# A nanobody against a cupin domain: reading the interface

The site on this cupin domain-containing protein poses a problem of mixed chemistry. Its loops and a strand present acidic side chains, an arginine, a tyrosine and exposed backbone, while a helical stretch adds a methionine among polar neighbours. A binder must cover the greasy parts while compensating every polar group from which it strips water.

Target sequence: MKNNSKIIRAHNYTWEGVGRKQYKTDGTAFRDIERFSLLGEGEGELELNCQTRYFEVQPGGYSSLEYHRHPHTVVIIRGSGSMVLGDEVHELNMHDVVYVSPETLHQFHADRGEPLGFLCVVDRYRDKPTVPDPDQAESMLRGTPAEKKARL

Starting nanobody (VHH): QVQLVETGGGLVQPGGSLRLSCTASGFKLSHFAMHWVRQAPGKGLEWLSGIAMSSGDIFYADSVKGRFTISRDNAKNTLYLQMNSLQPDDTAVYFCAKSLQFGNIRGIKYWGQGTQVTVSS

Structure prediction before any mutation:
Amino acid sequence: MKNNSKIIRAHNYTWEGVGRKQYKTDGTAFRDIERFSLLGEGEGELELNCQTRYFEVQPGGYSSLEYHRHPHTVVIIRGSGSMVLGDEVHELNMHDVVYVSPETLHQFHADRGEPLGFLCVVDRYRDKPTVPDPDQAESMLRGTPAEKKARL
Amino acid sequence: QVQLVETGGGLVQPGGSLRLSCTASGFKLSHFAMHWVRQAPGKGLEWLSGIAMSSGDIFYADSVKGRFTISRDNAKNTLYLQMNSLQPDDTAVYFCAKSLQFGNIRGIKYWGQGTQVTVSS
Repeated sequence: MKNNSKIIRAHNYTWEGVGRKQYKTDGTAFRDIERFSLLGEGEGELELNCQTRYFEVQPGGYSSLEYHRHPHTVVIIRGSGSMVLGDEVHELNMHDVVYVSPETLHQFHADRGEPLGFLCVVDRYRDKPTVPDPDQAESMLRGTPAEKKARL
Repeated sequence: QVQLVETGGGLVQPGGSLRLSCTASGFKLSHFAMHWVRQAPGKGLEWLSGIAMSSGDIFYADSVKGRFTISRDNAKNTLYLQMNSLQPDDTAVYFCAKSLQFGNIRGIKYWGQGTQVTVSS
């Protein structure tokens, strides 16, 4: 197995040799979000125990409302926005660092007039997310600060 | 109305066992992470155990691992804590709790009234 150090050069929130994956799923849990898989998916990178991804949410967009066993480490590196975290809503600003603990409901929103871009580090081998159905989401969030922010 | 009601506490001799129950009303247990937490006299809150929302994975604090068993019955909307090999240091009020954040006592906003467990020779 070849283990070569490397530098992935960035140019205005794109990365040389890294494909952009655009997530557009009609009537689903997310809207207008893109992913760049920076490290941890390559065959020569199997010694990494984590994956580093960049996500960019366009204005008005959001990630899926979800929870799962694996945690997230998130660093905001572009713009601003907000997030659902548990039953709370938090503003997110450049260079904020977010730890999303296991089994914590979360959703990122680009709701402050600019793109929200963040690095996301997760376990290399991890469970699939759960997206609550509408009845579950109502049960979870009714009467909480996150009720009006969360999107399915 | 959302409610958590703990029962099953009492006085027990060292080495004894108790089973605590927590009955939920106004919500489905399966939609939340569920926890047991205790507060010993003159001390802060101590997280003991929890069941994750999605996976049903079960976690224990080191202080109770091997002695306590958490479980739930979704059909009865009830959470349980089986406590074995009880010692005087286990004397506390035991609370059932729900959250949308797992493994962190600060994310827990809904608590039952608690049930007293006293371990005394």

Residues are numbered sequentially along each chain, with no antibody numbering scheme. All structures here are predictions, and every verdict on binding is computed from them rather than measured.

At the start, the binder's CDR1 lies against the target helix around Ser139 and Met140. CDR2 meets target Tyr67, Arg69 and Glu103, and CDR3 reaches target residues 86–88 and 103–105. Each variant is made from, and compared with, the working design, meaning the best so far.

## 1. M53E and K109H

Binder Met53 rests against target Tyr67 and Glu103, while binder Lys109 forms salt bridges with target Asp87 and Glu88. With both replaced, computed binding goes down. The complex cannot be modelled reliably, but a new acid beside Glu103 and less positive charge beside two carboxylates are both plausible costs.

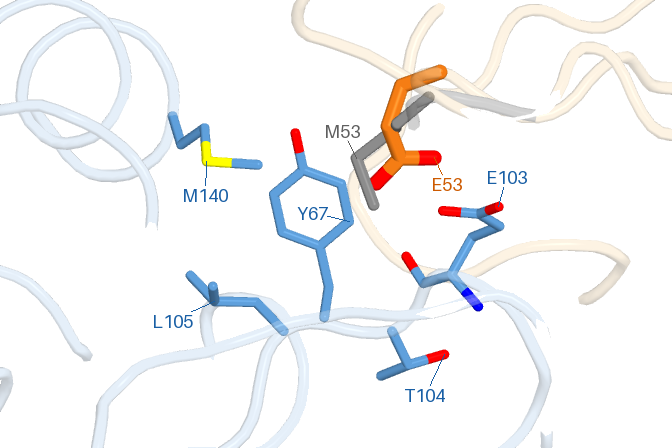
M53E near target Tyr67, Glu103 and Met140, with the old side chain gray, the new one orange and target residues blue. Throughout, dashed lines are the polar contacts of just the one model drawn; the text goes by what most predictions agree on, which may be fewer bonds.

## 2. F32M and S54W

In the binder, Phe32 covers target Met140, and Ser54 touches target Tyr67 while hydrogen-bonding to Glu103. The variant is predicted to bind more weakly and is set aside. Its placement is uncertain, so I cannot separate the loss of the phenyl ring from the loss of the serine hydroxyl.

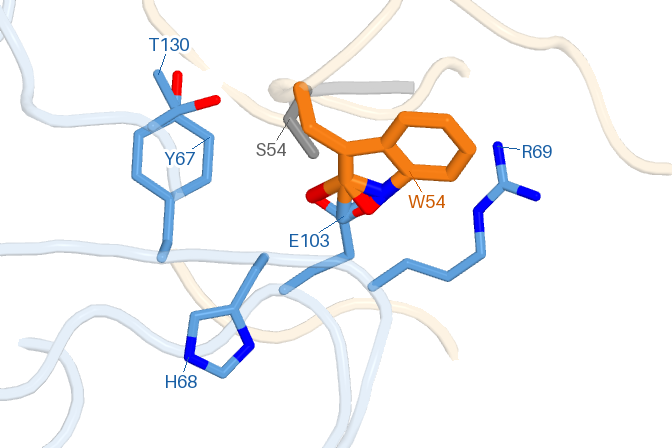
S54W with target Tyr67, His68, Arg69, Glu103 and Thr130.

## 3. S54Y and K109H

These mutations replace the binder serine that bonds to target Glu103 and the lysine that pairs with target Asp87 and Glu88. Predicted binding weakens, and the starting design stays. There is no dependable geometry to inspect, though a mostly neutral histidine should be a poor substitute in those salt bridges.

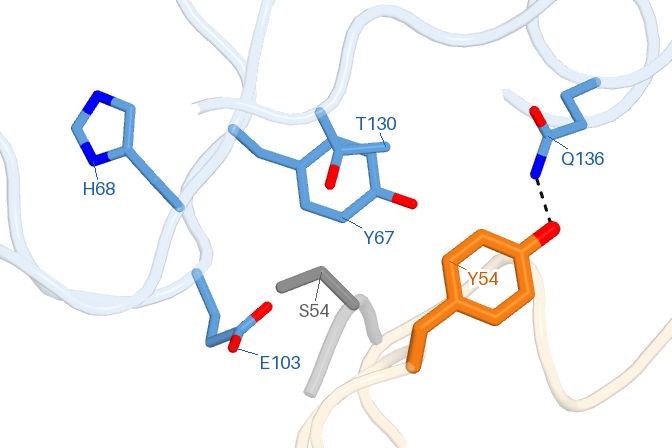
S54Y beside target Tyr67, His68, Glu103, Thr130 and Gln136.

## 4. Q101T and F102L

In CDR3, Gln101 leans on target Thr104 and Phe102 on target Glu103. Computed binding is essentially unchanged, so the pair is not kept. The new Thr101 hydrogen-bonds to target Ser101 and Thr104, and Leu102 maintains the Glu103 contact. Binder Lys28 and His31 also reach target Asp135, yet the added contacts bring no net gain.

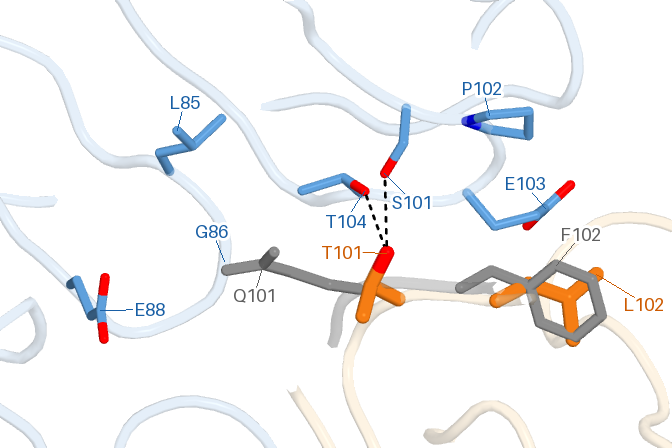
Q101T and F102L along target Ser101, Pro102, Glu103 and Thr104.

## 5. F32Y and S54A

Here a hydroxyl is added to binder Phe32, over target Met140, and removed from binder Ser54, a partner of target Glu103. This pair is predicted to bind more weakly and is dropped. No trustworthy pose emerges; either burying the new hydroxyl or losing the old one could be responsible.

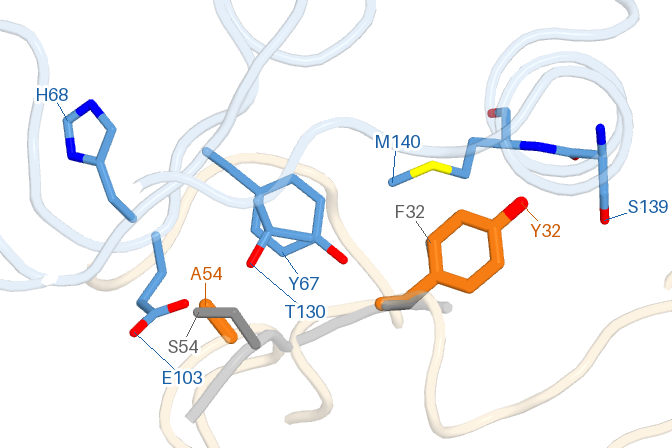
S54A and F32Y with target Tyr67, Glu103, Ser139 and Met140.

## 6. F32L and S54N

The same binder positions, facing target Met140 and the Tyr67–Glu103 pair, now become leucine and asparagine. Computed binding holds about level, and the working design is unchanged. Leu32 still covers Met140, while Asn54 bonds to Tyr67 instead of Glu103. Binder His31 and Met53 gain contacts on the target helix. Leucine may preserve enough hydrophobic surface, with asparagine trading one polar partner for another.

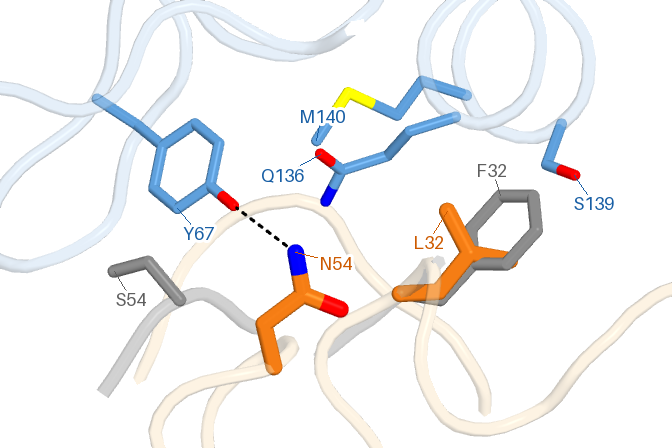
S54N and F32L near target Tyr67, Gln136, Ser139 and Met140, with the old binder laid onto the new pose.

## 7. F32H and A52T

Binder Phe32 sits on target Met140, and binder Ala52 lies against target Glu103. Computed binding falls, so neither mutation is kept. With no reliable model of the complex, I can only suggest that histidine is too polar for the methionine or that threonine crowds Glu103.

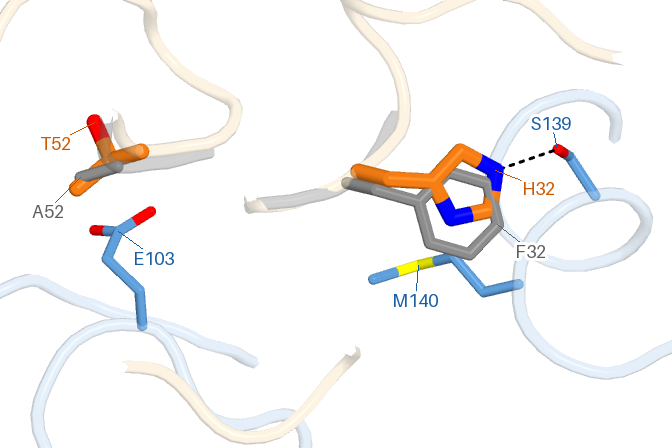
F32H and A52T with target Glu103, Ser139 and Met140.

## 8. F27L and F32H

Both mutations are in CDR1, where Phe27 only grazes target Ser139 and Phe32 contacts target Met140. The prediction is weaker binding, and the variant is discarded. Its pose is again unresolved. Histidine 32 is the shared suspect in this variant and the previous one, although neither tests it alone.

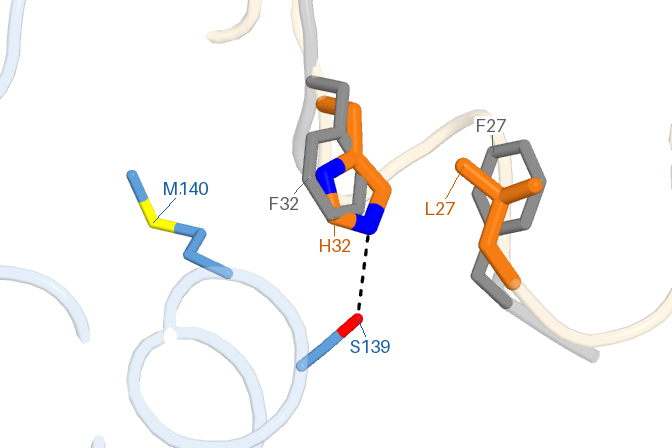
F32H and F27L beside target Ser139 and Met140.

## 9. D57T and F102L

Binder Asp57 makes a salt bridge with target Arg69, and binder Phe102 touches target Glu103. The variant is predicted to bind more tightly and becomes the working design. Thr57 lies against Arg69 and hydrogen-bonds to it, Leu102 stays on Glu103, and binder Ser54 loses a hydrogen bond to that glutamate. Removing a negative charge near Glu103 may help. F102L also appeared in the neutral variant 4, but with another partner, so the credit remains shared.

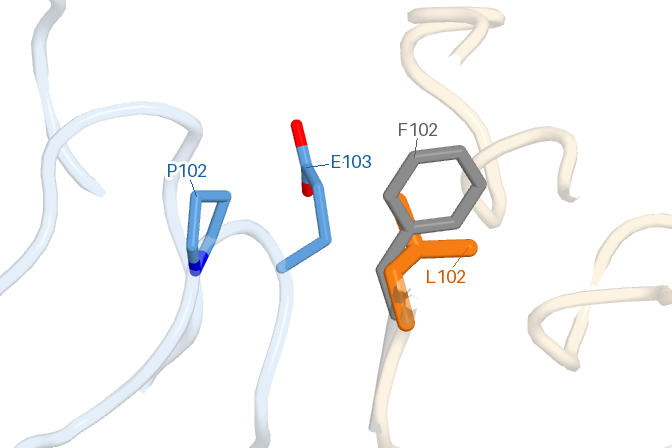
F102L against target Pro102 and Glu103.

## 10. A52G and G56E

Within CDR2, Ala52 contacts target Glu103, whereas Gly56 has no consistent partner. Computed binding rises sharply, and both mutations are carried forward. Glu56 forms a salt bridge with target Arg69. Gly52 hardly reaches Glu103, but that glutamate now takes backbone hydrogen bonds from binder Met53 and Ser54 and touches Thr57. My reading is that losing the methyl lets the loop close around the carboxylate, while the new acid restores a counter-charge for the arginine.

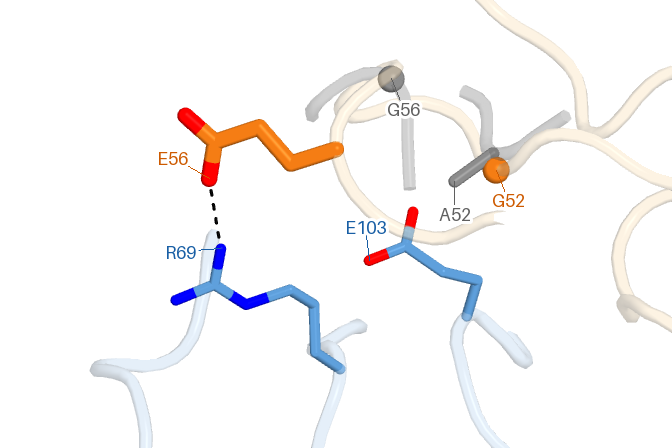
A52G and G56E with target Arg69 and Glu103.

## 11. F59V and L100I

Binder Phe59 rests on target Pro102. Binder Leu100 touches target Gly86, Asp87, Leu105 and Met140, and pairs backbone to backbone with Leu105. Mutating both lowers computed binding, so the working design stands. Val59 loses the proline, and Ile100 retains only Gly86 and Asp87. Valine is probably too short, and isoleucine's branch near the main chain may disturb the backbone pairing. New contacts with target Asp135 and Glu103 do not compensate.

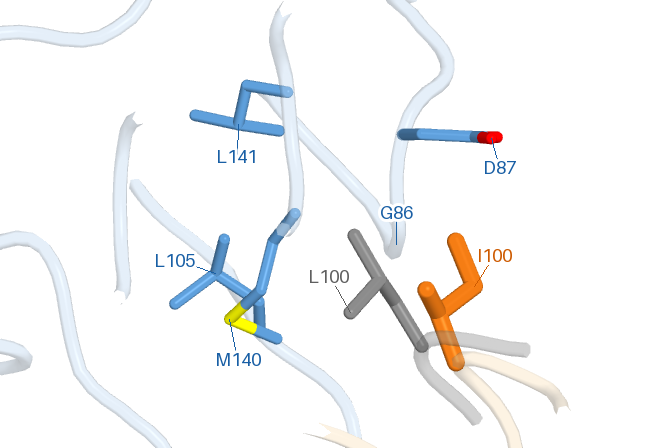
L100I among target Gly86, Asp87, Leu105, Met140 and Leu141.

## 12. H31Q and S54Y

His31 of the binder lies on target Gln136 and Ser139, hydrogen-bonding to the latter, and binder Ser54 holds target Glu103 through its backbone. This variant is predicted to bind more weakly and is not retained. Tyr54 keeps the backbone bond and spreads across target Tyr67, His68 and Arg69, with hydrogen bonds to Thr130 and the Tyr67 backbone. Gln31, however, touches only target Met140. The lost helix contacts may outweigh the tyrosine's gains, though bulk at 54 could carry its own cost.

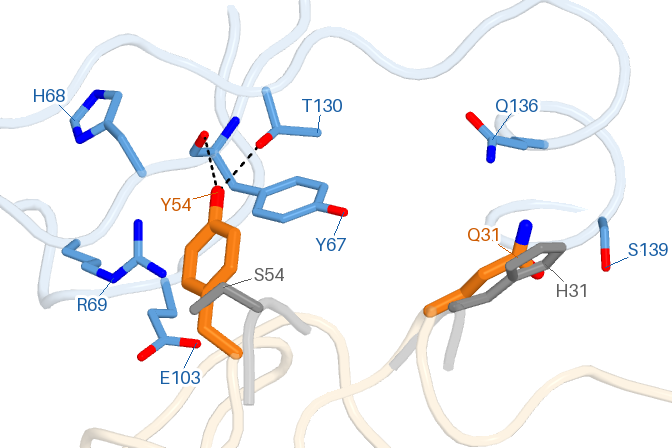
S54Y and H31Q with target Tyr67, Arg69, Glu103, Thr130, Gln136 and Ser139.

## 13. L100N and Q101S

In CDR3, Leu100 spans target Gly86, Asp87, Leu105 and Met140, and Gln101 touches target Thr104. Computed binding goes up, making this the working design. Asn100 preserves the Leu105 pairing and hydrogen-bonds to the backbones of Gly86 and Met140, while binder Ser101 bonds to Thr104. Short polar side chains seem to satisfy groups that were previously only covered.

CDR1 also gains contacts, including a salt bridge from Lys28 to target Asp135. That bridge appeared in variants 4 and 11 too, so it is unlikely to explain the gain alone.

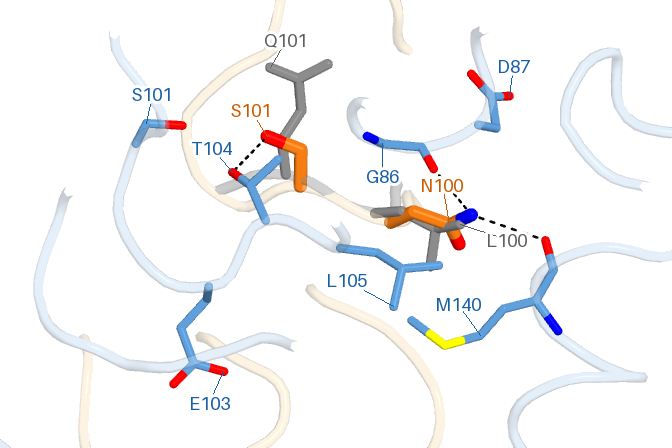
L100N and Q101S among target Gly86, Thr104, Leu105 and Met140.

## 14. S101R and N104L

Binder Ser101 hydrogen-bonds to target Thr104, while binder Asn104 merely brushes target Glu88 and Ser101. Predicted binding drops steeply, and the pair is rejected. Arg101 reaches target Glu88 and the Leu85 backbone but gives up the Thr104 hydrogen bond, and Leu104 finds no steady partner. Accommodating arginine may cost more than its salt bridge returns, but the contacts do not explain so large a fall.

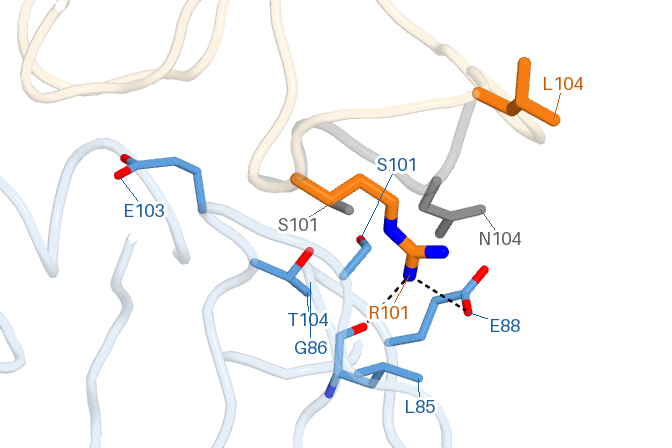
S101R and N104L near target Leu85, Glu88, Ser101 and Thr104.

## 15. S30T and L102Y

Ser30 of the binder skims target Gln136, and binder Leu102 lies on target Glu103, their backbones hydrogen-bonded. The variant is predicted to bind much more weakly and is left behind. Thr30 remains peripheral, while Tyr102 touches Glu103 without the backbone bond. Binder Ser54 also loses a bond to Glu103, and binder Asn100 lets go of target Gly86. The larger ring may displace CDR3, although it is not tested alone.

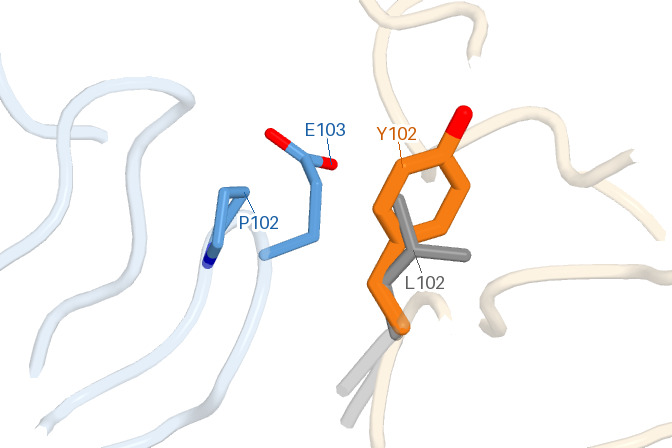
L102Y beside target Pro102 and Glu103.

## 16. F32Y and T57N

Binder Phe32 now covers target Ser139 and Met140, and binder Thr57 contacts target Arg69 and Glu103. Computed binding goes down by a large margin, so neither mutation stays. Both new residues keep those neighbours, and Tyr32 adds hydrogen bonds to Ser139. CDR3 gains bonds too, but binder Ser54 loses its backbone bond to Glu103. A loosened CDR2 or a buried hydroxyl might contribute, though neither clearly accounts for the size of the loss.

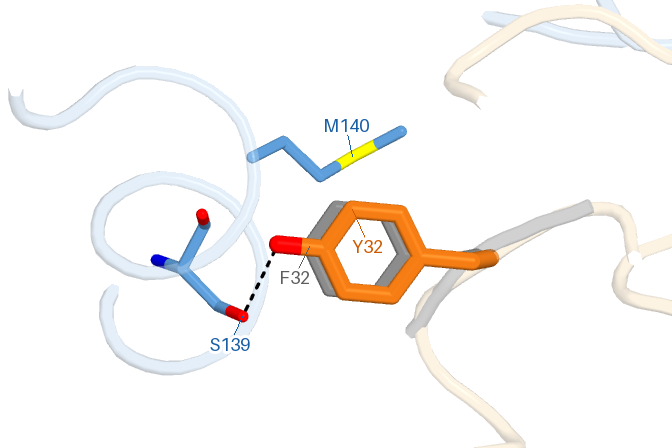
F32Y against target Ser139 and Met140.

## The final design

The best design is variant 13, which carries A52G, G56E, D57T, L100N, Q101S and F102L and is predicted to bind far more tightly than the start. Its interface is modelled with confidence.

Final sequence: QVQLVETGGGLVQPGGSLRLSCTASGFKLSHFAMHWVRQAPGKGLEWLSGIGMSSETIFYADSVKGRFTISRDNAKNTLYLQMNSLQPDDTAVYFCAKSNSLGNIRGIKYWGQGTQVTVSS

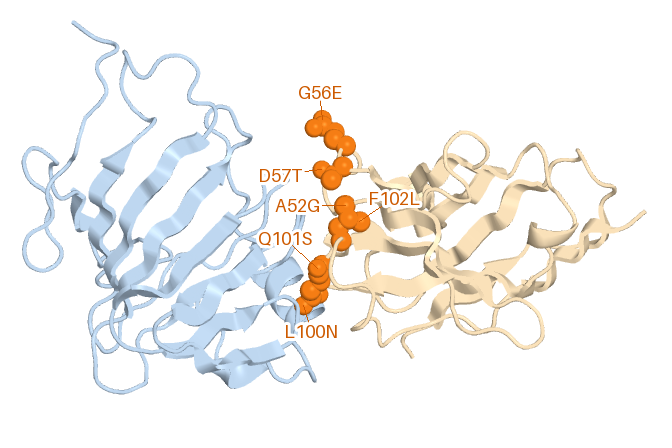
The whole final complex, with the target pale blue, the binder pale orange and side chains that differ from the start as orange spheres.

## What this target wants

Because the mutations came in pairs, preferences at single positions are inferences. The predictions favor a close fit around target Glu103, with glycine at binder position 52, backbone hydrogen bonds from Met53, Ser54 and Leu102, and threonine at 57. Glutamate at 56 belongs to the largest predicted gain, although its bridge to target Arg69 is not among the final contacts.

In CDR3, they favor short polar residues: Asn100 for the target's exposed backbone and Ser101 for target Thr104. Around this core, binder His31 and a hydrophobic residue at 32, phenylalanine or perhaps leucine, cover the target helix. Binder Phe59 covers target Pro102, and binder Lys28 and Lys109 meet the target's acids.

The predictions disfavor variants with polar rings at binder position 32, large aromatics at 54, isoleucine at 100, arginine at 101, tyrosine at 102 or histidine at 109. Extra contacts alone are a poor guide here, and the safer course in these models is to preserve the backbone hydrogen bonds with target Glu103 and Leu105.